Scientist: This site on CutA, the divalent-cation tolerance protein from Methanolinea sp., mixes aromatic rings with acidic side chains and a lysine. How can an antibody cover the greasy parts while compensating the charged groups for the water they lose?

The target sequence is: MGSMQQEPVVILVTAGREEAAAIARTLVSEGCAACVNIIDVTSFYRWKGELCEDPEQLLIIKTTRDQSDATISRVRELHSYDLPEMILLPVVGGYLPYLQWFCDEVRR

The starting antibody Fv is: VH: QVQLQQWGAGLLKPSETLSLTCGVYGESISKYYWSWVRQPPGKRLEWIGEIFRTGRTIYHPSLKSRVTISLDMSKNQFSLNLTSVTAADTAVYFCARGAIPKHLRTDPWGQGTLVTVSS VL: DIQMTQSPSFVSASVGDRVTITCRASQGISILLAWYQQKPGKAPKLVIYAISNLHSGVPSRFSGSGSGTEFTLTISSLQPEDFATYYCQHNGEYSSFGQGTKLEIK

Colleague: We can compare each variant with the parent, the best design so far. The structures are computed rather than measured, as is every verdict on whether binding rises, falls or holds. Numbering is sequential along each chain, and heavy and light always denote the antibody.

Scientist: What does heavy R105->W do in CDR-H3?

Colleague: It ranks worse and is dropped. The arginine lies against target D82, forming a salt bridge and a backbone hydrogen bond with it. The tryptophan cannot be placed reliably, so lost charge pairing is a plausible explanation only.

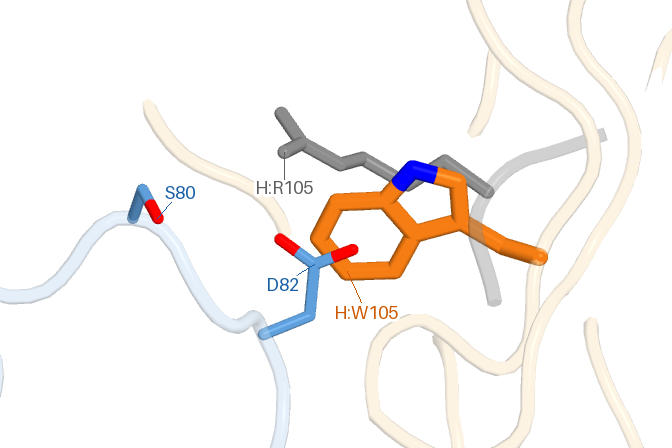
Heavy R105->W is shown with target S80 and D82, with the old side chain gray, the new one orange and target residues blue. Dashes in these pictures mark polar contacts in a single prediction; the discussion ignores those that don't recur across predictions.

Scientist: And heavy A99->L, in the same loop?

Colleague: Predicted affinity is about the same, so alanine stays. Either residue only grazes target W47 and K48. The backbone of light G92 gains a hydrogen bond to target K48, without evident benefit.

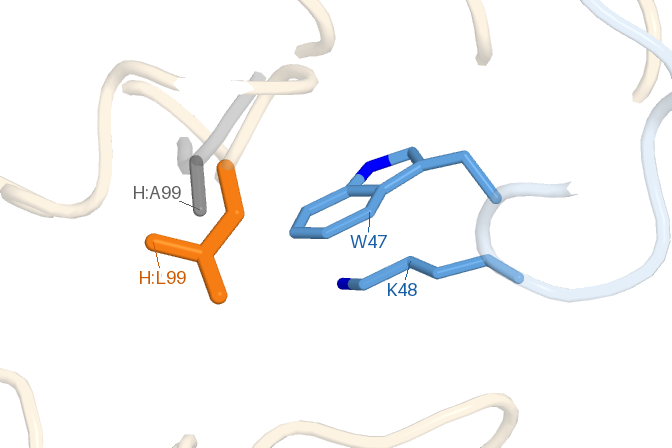
Heavy A99->L is shown with target W47 and K48.

Scientist: What about its neighbor, heavy I100->T?

Colleague: Computed binding goes up, and this variant becomes the parent. Threonine, like isoleucine, scarcely reaches target W47, but the backbone of heavy A99 gains a hydrogen bond to target K48. The smaller, more polar residue may help indirectly, by letting the loop settle differently.

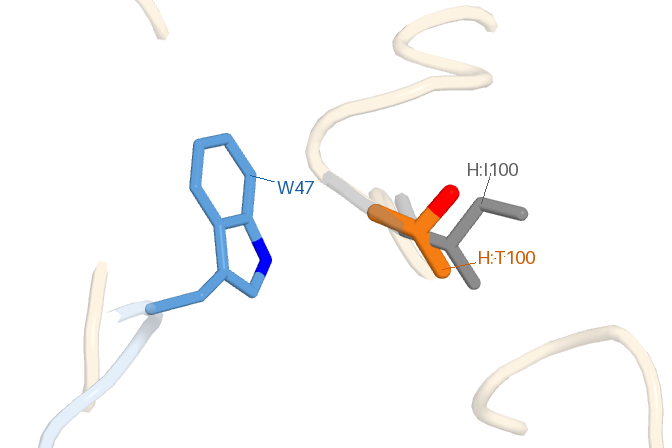
Heavy I100->T appears beside target W47.

Scientist: How does light G92->D fare in CDR-L3?

Colleague: It is computed to be unfavorable, so glycine remains. Neither residue has much contact with target K48, yet that lysine loses its contacts with heavy Y33 and light E93 and its hydrogen bond to heavy A99. Heavy R56 does gain contact with target E50. Aspartate may disturb the lysine's surroundings, even though its charge looks complementary.

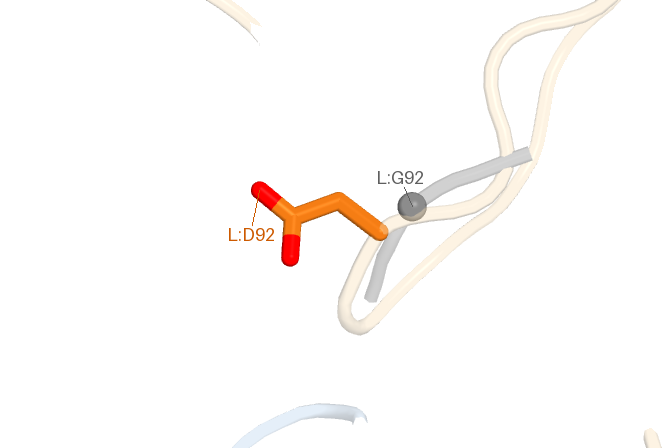
Light G92->D is shown with no target residue near enough to draw.

Scientist: Back in CDR-H3, what comes of heavy P101->R?

Colleague: Predicted affinity increases, and the replacement is carried forward. Arginine rests against target Y45 and W47 as proline does, and adds a hydrogen bond to the backbone of target L83. Its long side chain with a polar tip probably suits this combination of rings and backbone. Elsewhere, heavy H103 meets target Y81, while hydrogen bonds from the heavy R105 backbone to target D82 and from light N91 to target K48 disappear.

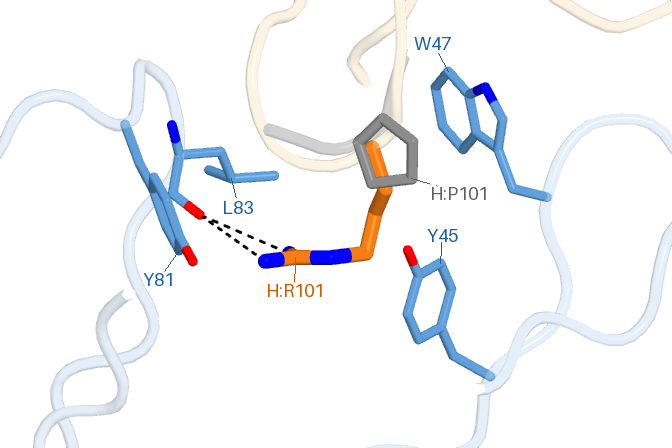
Heavy P101->R is drawn among target Y45, W47, Y81 and L83.

Scientist: And heavy L104->Y, further along the loop?

Colleague: Predicted affinity is lower, so leucine is kept. It nestles among target W47, D82 and L83. Tyrosine retains the W47 contact and the backbone hydrogen bond to D82, but no longer fits closely against D82 or L83, and heavy A99 loses its bond to target K48. The rigid ring may be too bulky here.

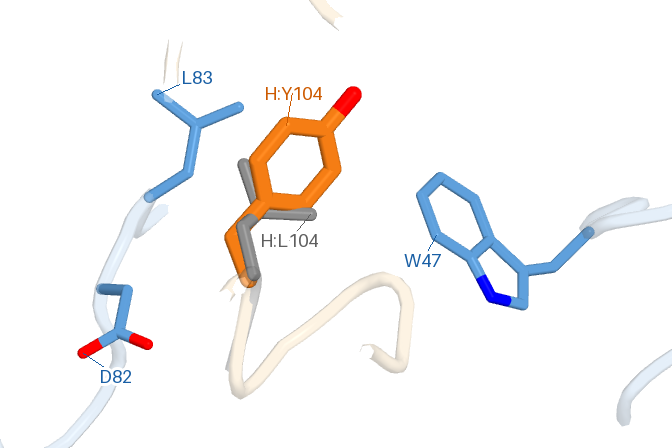
Heavy L104->Y is shown with target W47, D82 and L83.

Scientist: What happens with light I31->G in CDR-L1?

Colleague: It ranks about level, leaving the parent unchanged. Isoleucine touches target L83, whereas glycine has no lasting contact, and light N91 regains its hydrogen bond to target K48. Either the hydrophobic contact contributes little or the changes offset each other.

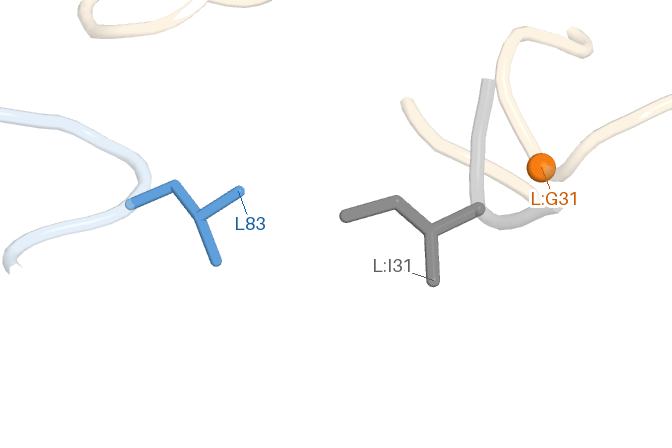
Light I31->G appears beside target L83.

Scientist: And heavy R56->Y in CDR-H2?

Colleague: Computed binding holds roughly steady, and arginine stays. It only skims target K48, G49 and E50, while tyrosine lies against G49 and E50 and hydrogen-bonds to the K48 backbone. Heavy Y33 also bonds to the backbone of target W47, and heavy E50 and heavy I58 close in on target K48. These added contacts leave the flat result unexplained.

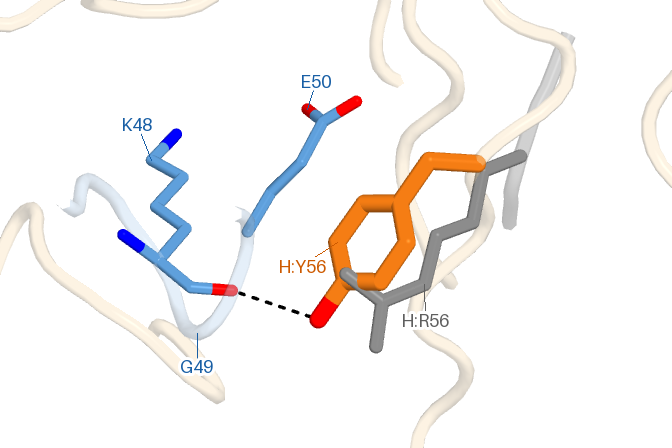
Heavy R56->Y is drawn with target K48, G49 and E50.

Scientist: How does heavy H103->Y in CDR-H3 compare?

Colleague: It ranks better and becomes the parent. Histidine contacts target Y81; tyrosine keeps that contact and also leans on target S80 and hydrogen-bonds to it. The backbone bond from heavy R105 to target D82 returns, though heavy Y33 loses a hydrogen bond to target E50. A larger ring bearing a hydroxyl seems to suit this partly aromatic, partly polar patch.

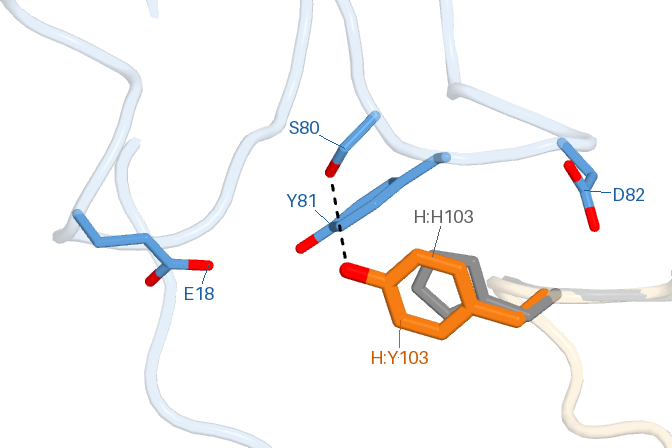
Heavy H103->Y is shown with target E18, S80, Y81 and D82.

Scientist: What about heavy Y33->L in CDR-H1?

Colleague: Predicted affinity hardly moves, so tyrosine is retained. It touches target W47 and K48, while leucine keeps only K48. Contact with the tryptophan from this position appears dispensable.

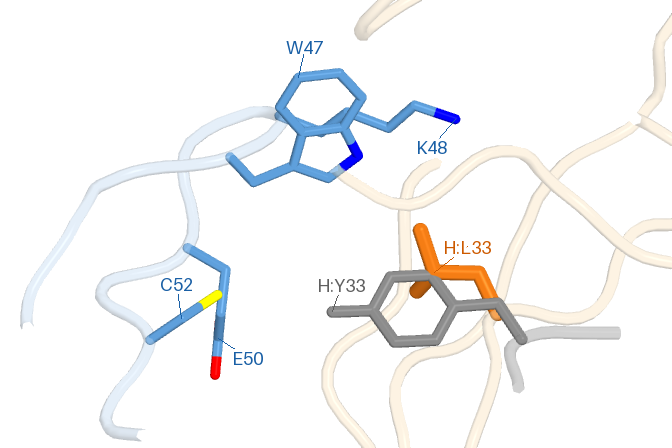
Heavy Y33->L appears with target W47, K48, E50 and C52.

Scientist: What does heavy R101->F do in CDR-H3?

Colleague: Computed binding goes down sharply, and arginine stays. Phenylalanine touches target Y45, W47 and L83, but its side chain cannot make arginine's hydrogen bond to the L83 backbone. Heavy K102 also loses contact with target E56 and its backbone bond with target L83, and heavy R105 loses its backbone bond to target D82. Arginine's polar tip may help hold this whole stretch in place.

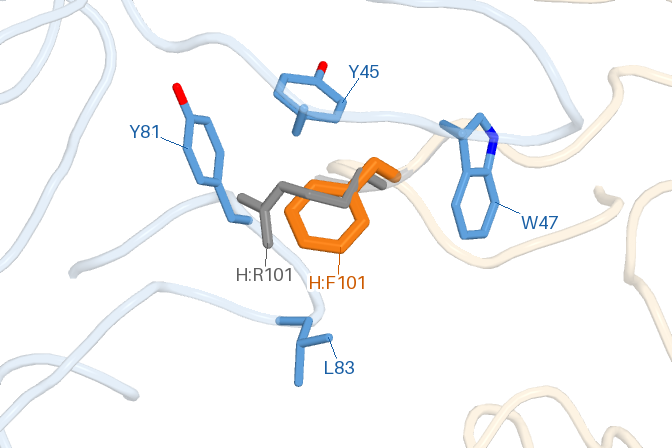
Heavy R101->F is drawn among target Y45, W47, Y81 and L83.

Scientist: And heavy F52->R in CDR-H2?

Colleague: The replacement is computed to be roughly neutral and is not adopted. Phenylalanine lies against target K48 and E50. Arginine keeps the former contact and forms a salt bridge with the latter, while light N91 gains a hydrogen bond to target K48. The new charge pair may only repay the cost of shedding water.

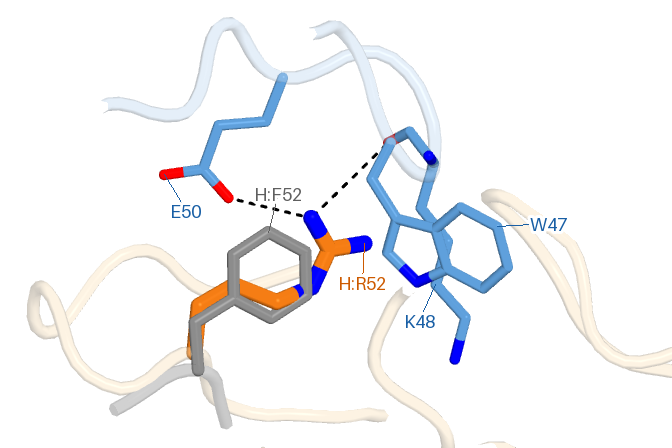
Heavy F52->R is shown with target W47, K48 and E50.

Scientist: How does heavy Y103->Q fare in CDR-H3?

Colleague: Predicted affinity decreases, so tyrosine remains. Glutamine hydrogen-bonds to the backbone of target S80 but lacks the ring's close fit against S80 and Y81. Heavy K102 loses its contact with target E56 and backbone bond with target L83, and the heavy R105 backbone releases target D82. New hydrogen bonds from heavy Y33 and heavy T54 to target E50 do not compensate, which suggests that the ring matters.

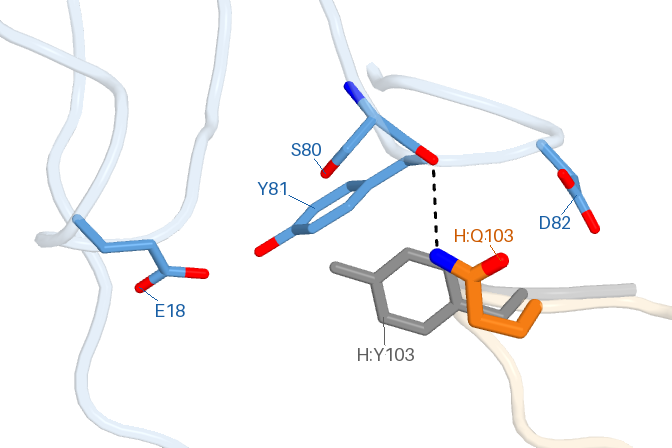
Heavy Y103->Q appears with target E18, S80, Y81 and D82.

Scientist: What about heavy K102->Y next door?

Colleague: That variant ranks worse and is set aside. In this parent, lysine forms salt bridges with target D54 and E56, touches target Y81, and bonds backbone to backbone with target D82 and L83. Tyrosine still touches D54, E56 and Y81, adds target Y45 and hydrogen-bonds to D54. However, the salt bridges and the L83 bond vanish, as does the heavy R105 backbone bond to D82. These acids probably prefer a positive partner.

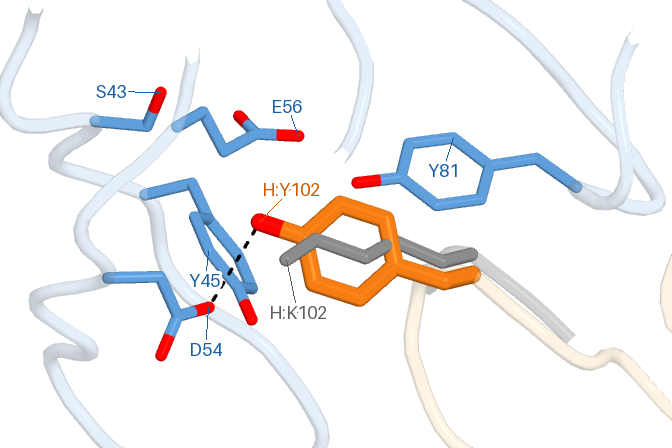
Heavy K102->Y is drawn with target S43, Y45, D54, E56 and Y81.

Scientist: And heavy K102->N?

Colleague: Predicted affinity is far lower, so lysine stays. Asparagine keeps only the contact with target Y81 and the backbone bond with target D82. Heavy R101 gains a salt bridge with target E56 but loses its bond to target L83. Heavy A99 and heavy R105 lose their backbone bonds, though light N91 bonds to target K48. Asparagine lacks both charge and reach, which may explain why it costs more than tyrosine.

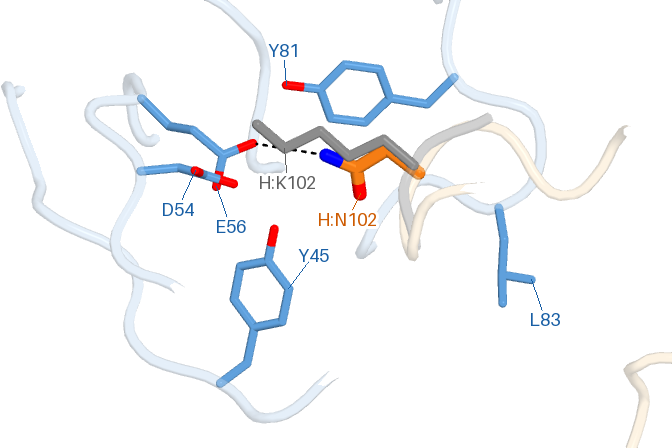
Heavy K102->N is shown with target Y45, D54, E56, Y81 and L83.

Scientist: What does heavy R101->P do, restoring the starting residue?

Colleague: It ranks far worse, and arginine is retained. Proline still meets target Y45 and W47, but the hydrogen bond to target L83 is gone. Heavy K102 loses close contact with target D54 and E56 and its backbone bond with L83, while heavy T54 gains a bond to target E50. As with phenylalanine, covering the rings seems insufficient to support the neighboring lysine.

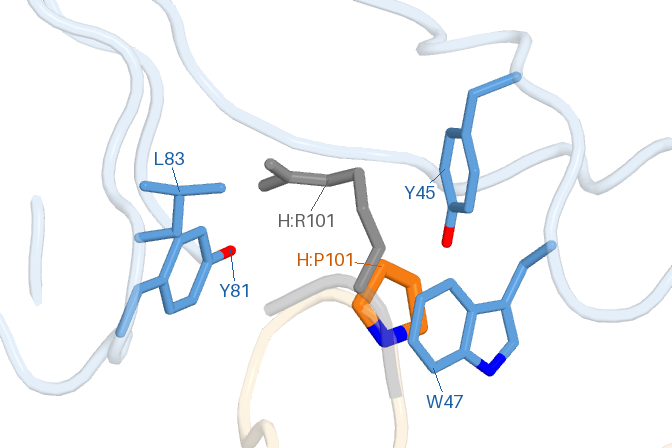
Heavy R101->P appears among target Y45, W47, Y81 and L83.

Scientist: How about heavy F52->Q in CDR-H2?

Colleague: Computed binding is essentially unchanged, and the parent stands. Glutamine keeps the contact with target E50 and trades phenylalanine's contact with target K48 for a hydrogen bond to that residue's backbone. Heavy Y33 and heavy T54 gain bonds to target E50, and light N91 to target K48. Together with the arginine variant, this suggests a tolerant position.

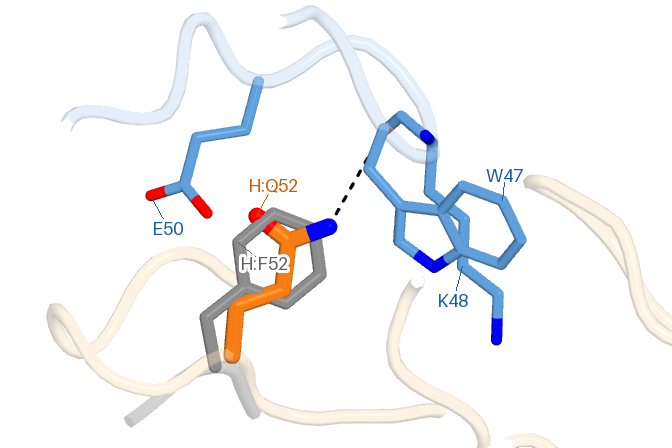
Heavy F52->Q is drawn with target W47, K48 and E50.

Scientist: Which design is best overall?

Colleague: The one carrying heavy I100->T/P101->R/H103->Y. It ranks far better than the start, with moderate confidence in its predicted interface. Whether it really binds is unknown.

Its sequence is: VH: QVQLQQWGAGLLKPSETLSLTCGVYGESISKYYWSWVRQPPGKRLEWIGEIFRTGRTIYHPSLKSRVTISLDMSKNQFSLNLTSVTAADTAVYFCARGATRKYLRTDPWGQGTLVTVSS VL: DIQMTQSPSFVSASVGDRVTITCRASQGISILLAWYQQKPGKAPKLVIYAISNLHSGVPSRFSGSGSGTEFTLTISSLQPEDFATYYCQHNGEYSSFGQGTKLEIK

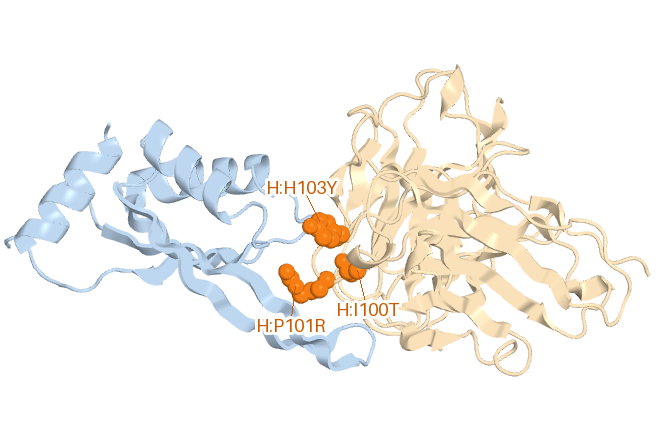
The whole final complex shows the target in pale blue and the binder in pale orange, with side chains that differ from the start as orange spheres.

Scientist: So what does this target want from a binder?

Colleague: The predictions favor an interface carried by heavy CDR-H3. They prefer arginine at heavy 101, spanning target Y45 and W47 and bonding to the L83 backbone, and a long, positive lysine at heavy 102 for target D54 and E56. Next come tyrosine at heavy 103 against target S80 and Y81, leucine at heavy 104 beside target W47 and L83, and arginine at heavy 105 paired with target D82. Threonine is favored over isoleucine at heavy 100, perhaps through loop shape.

They disfavor removing the positive side chains at heavy 101, 102 or 105, exchanging the ring at heavy 103 for glutamine, enlarging heavy 104 to tyrosine, and putting aspartate at light 92. The replacements at heavy 33, 52, 56 and 99 and light 31 make little difference, even when they add contacts. Above all, the predictions favor keeping the charge pairs and backbone hydrogen bonds of CDR-H3 intact together.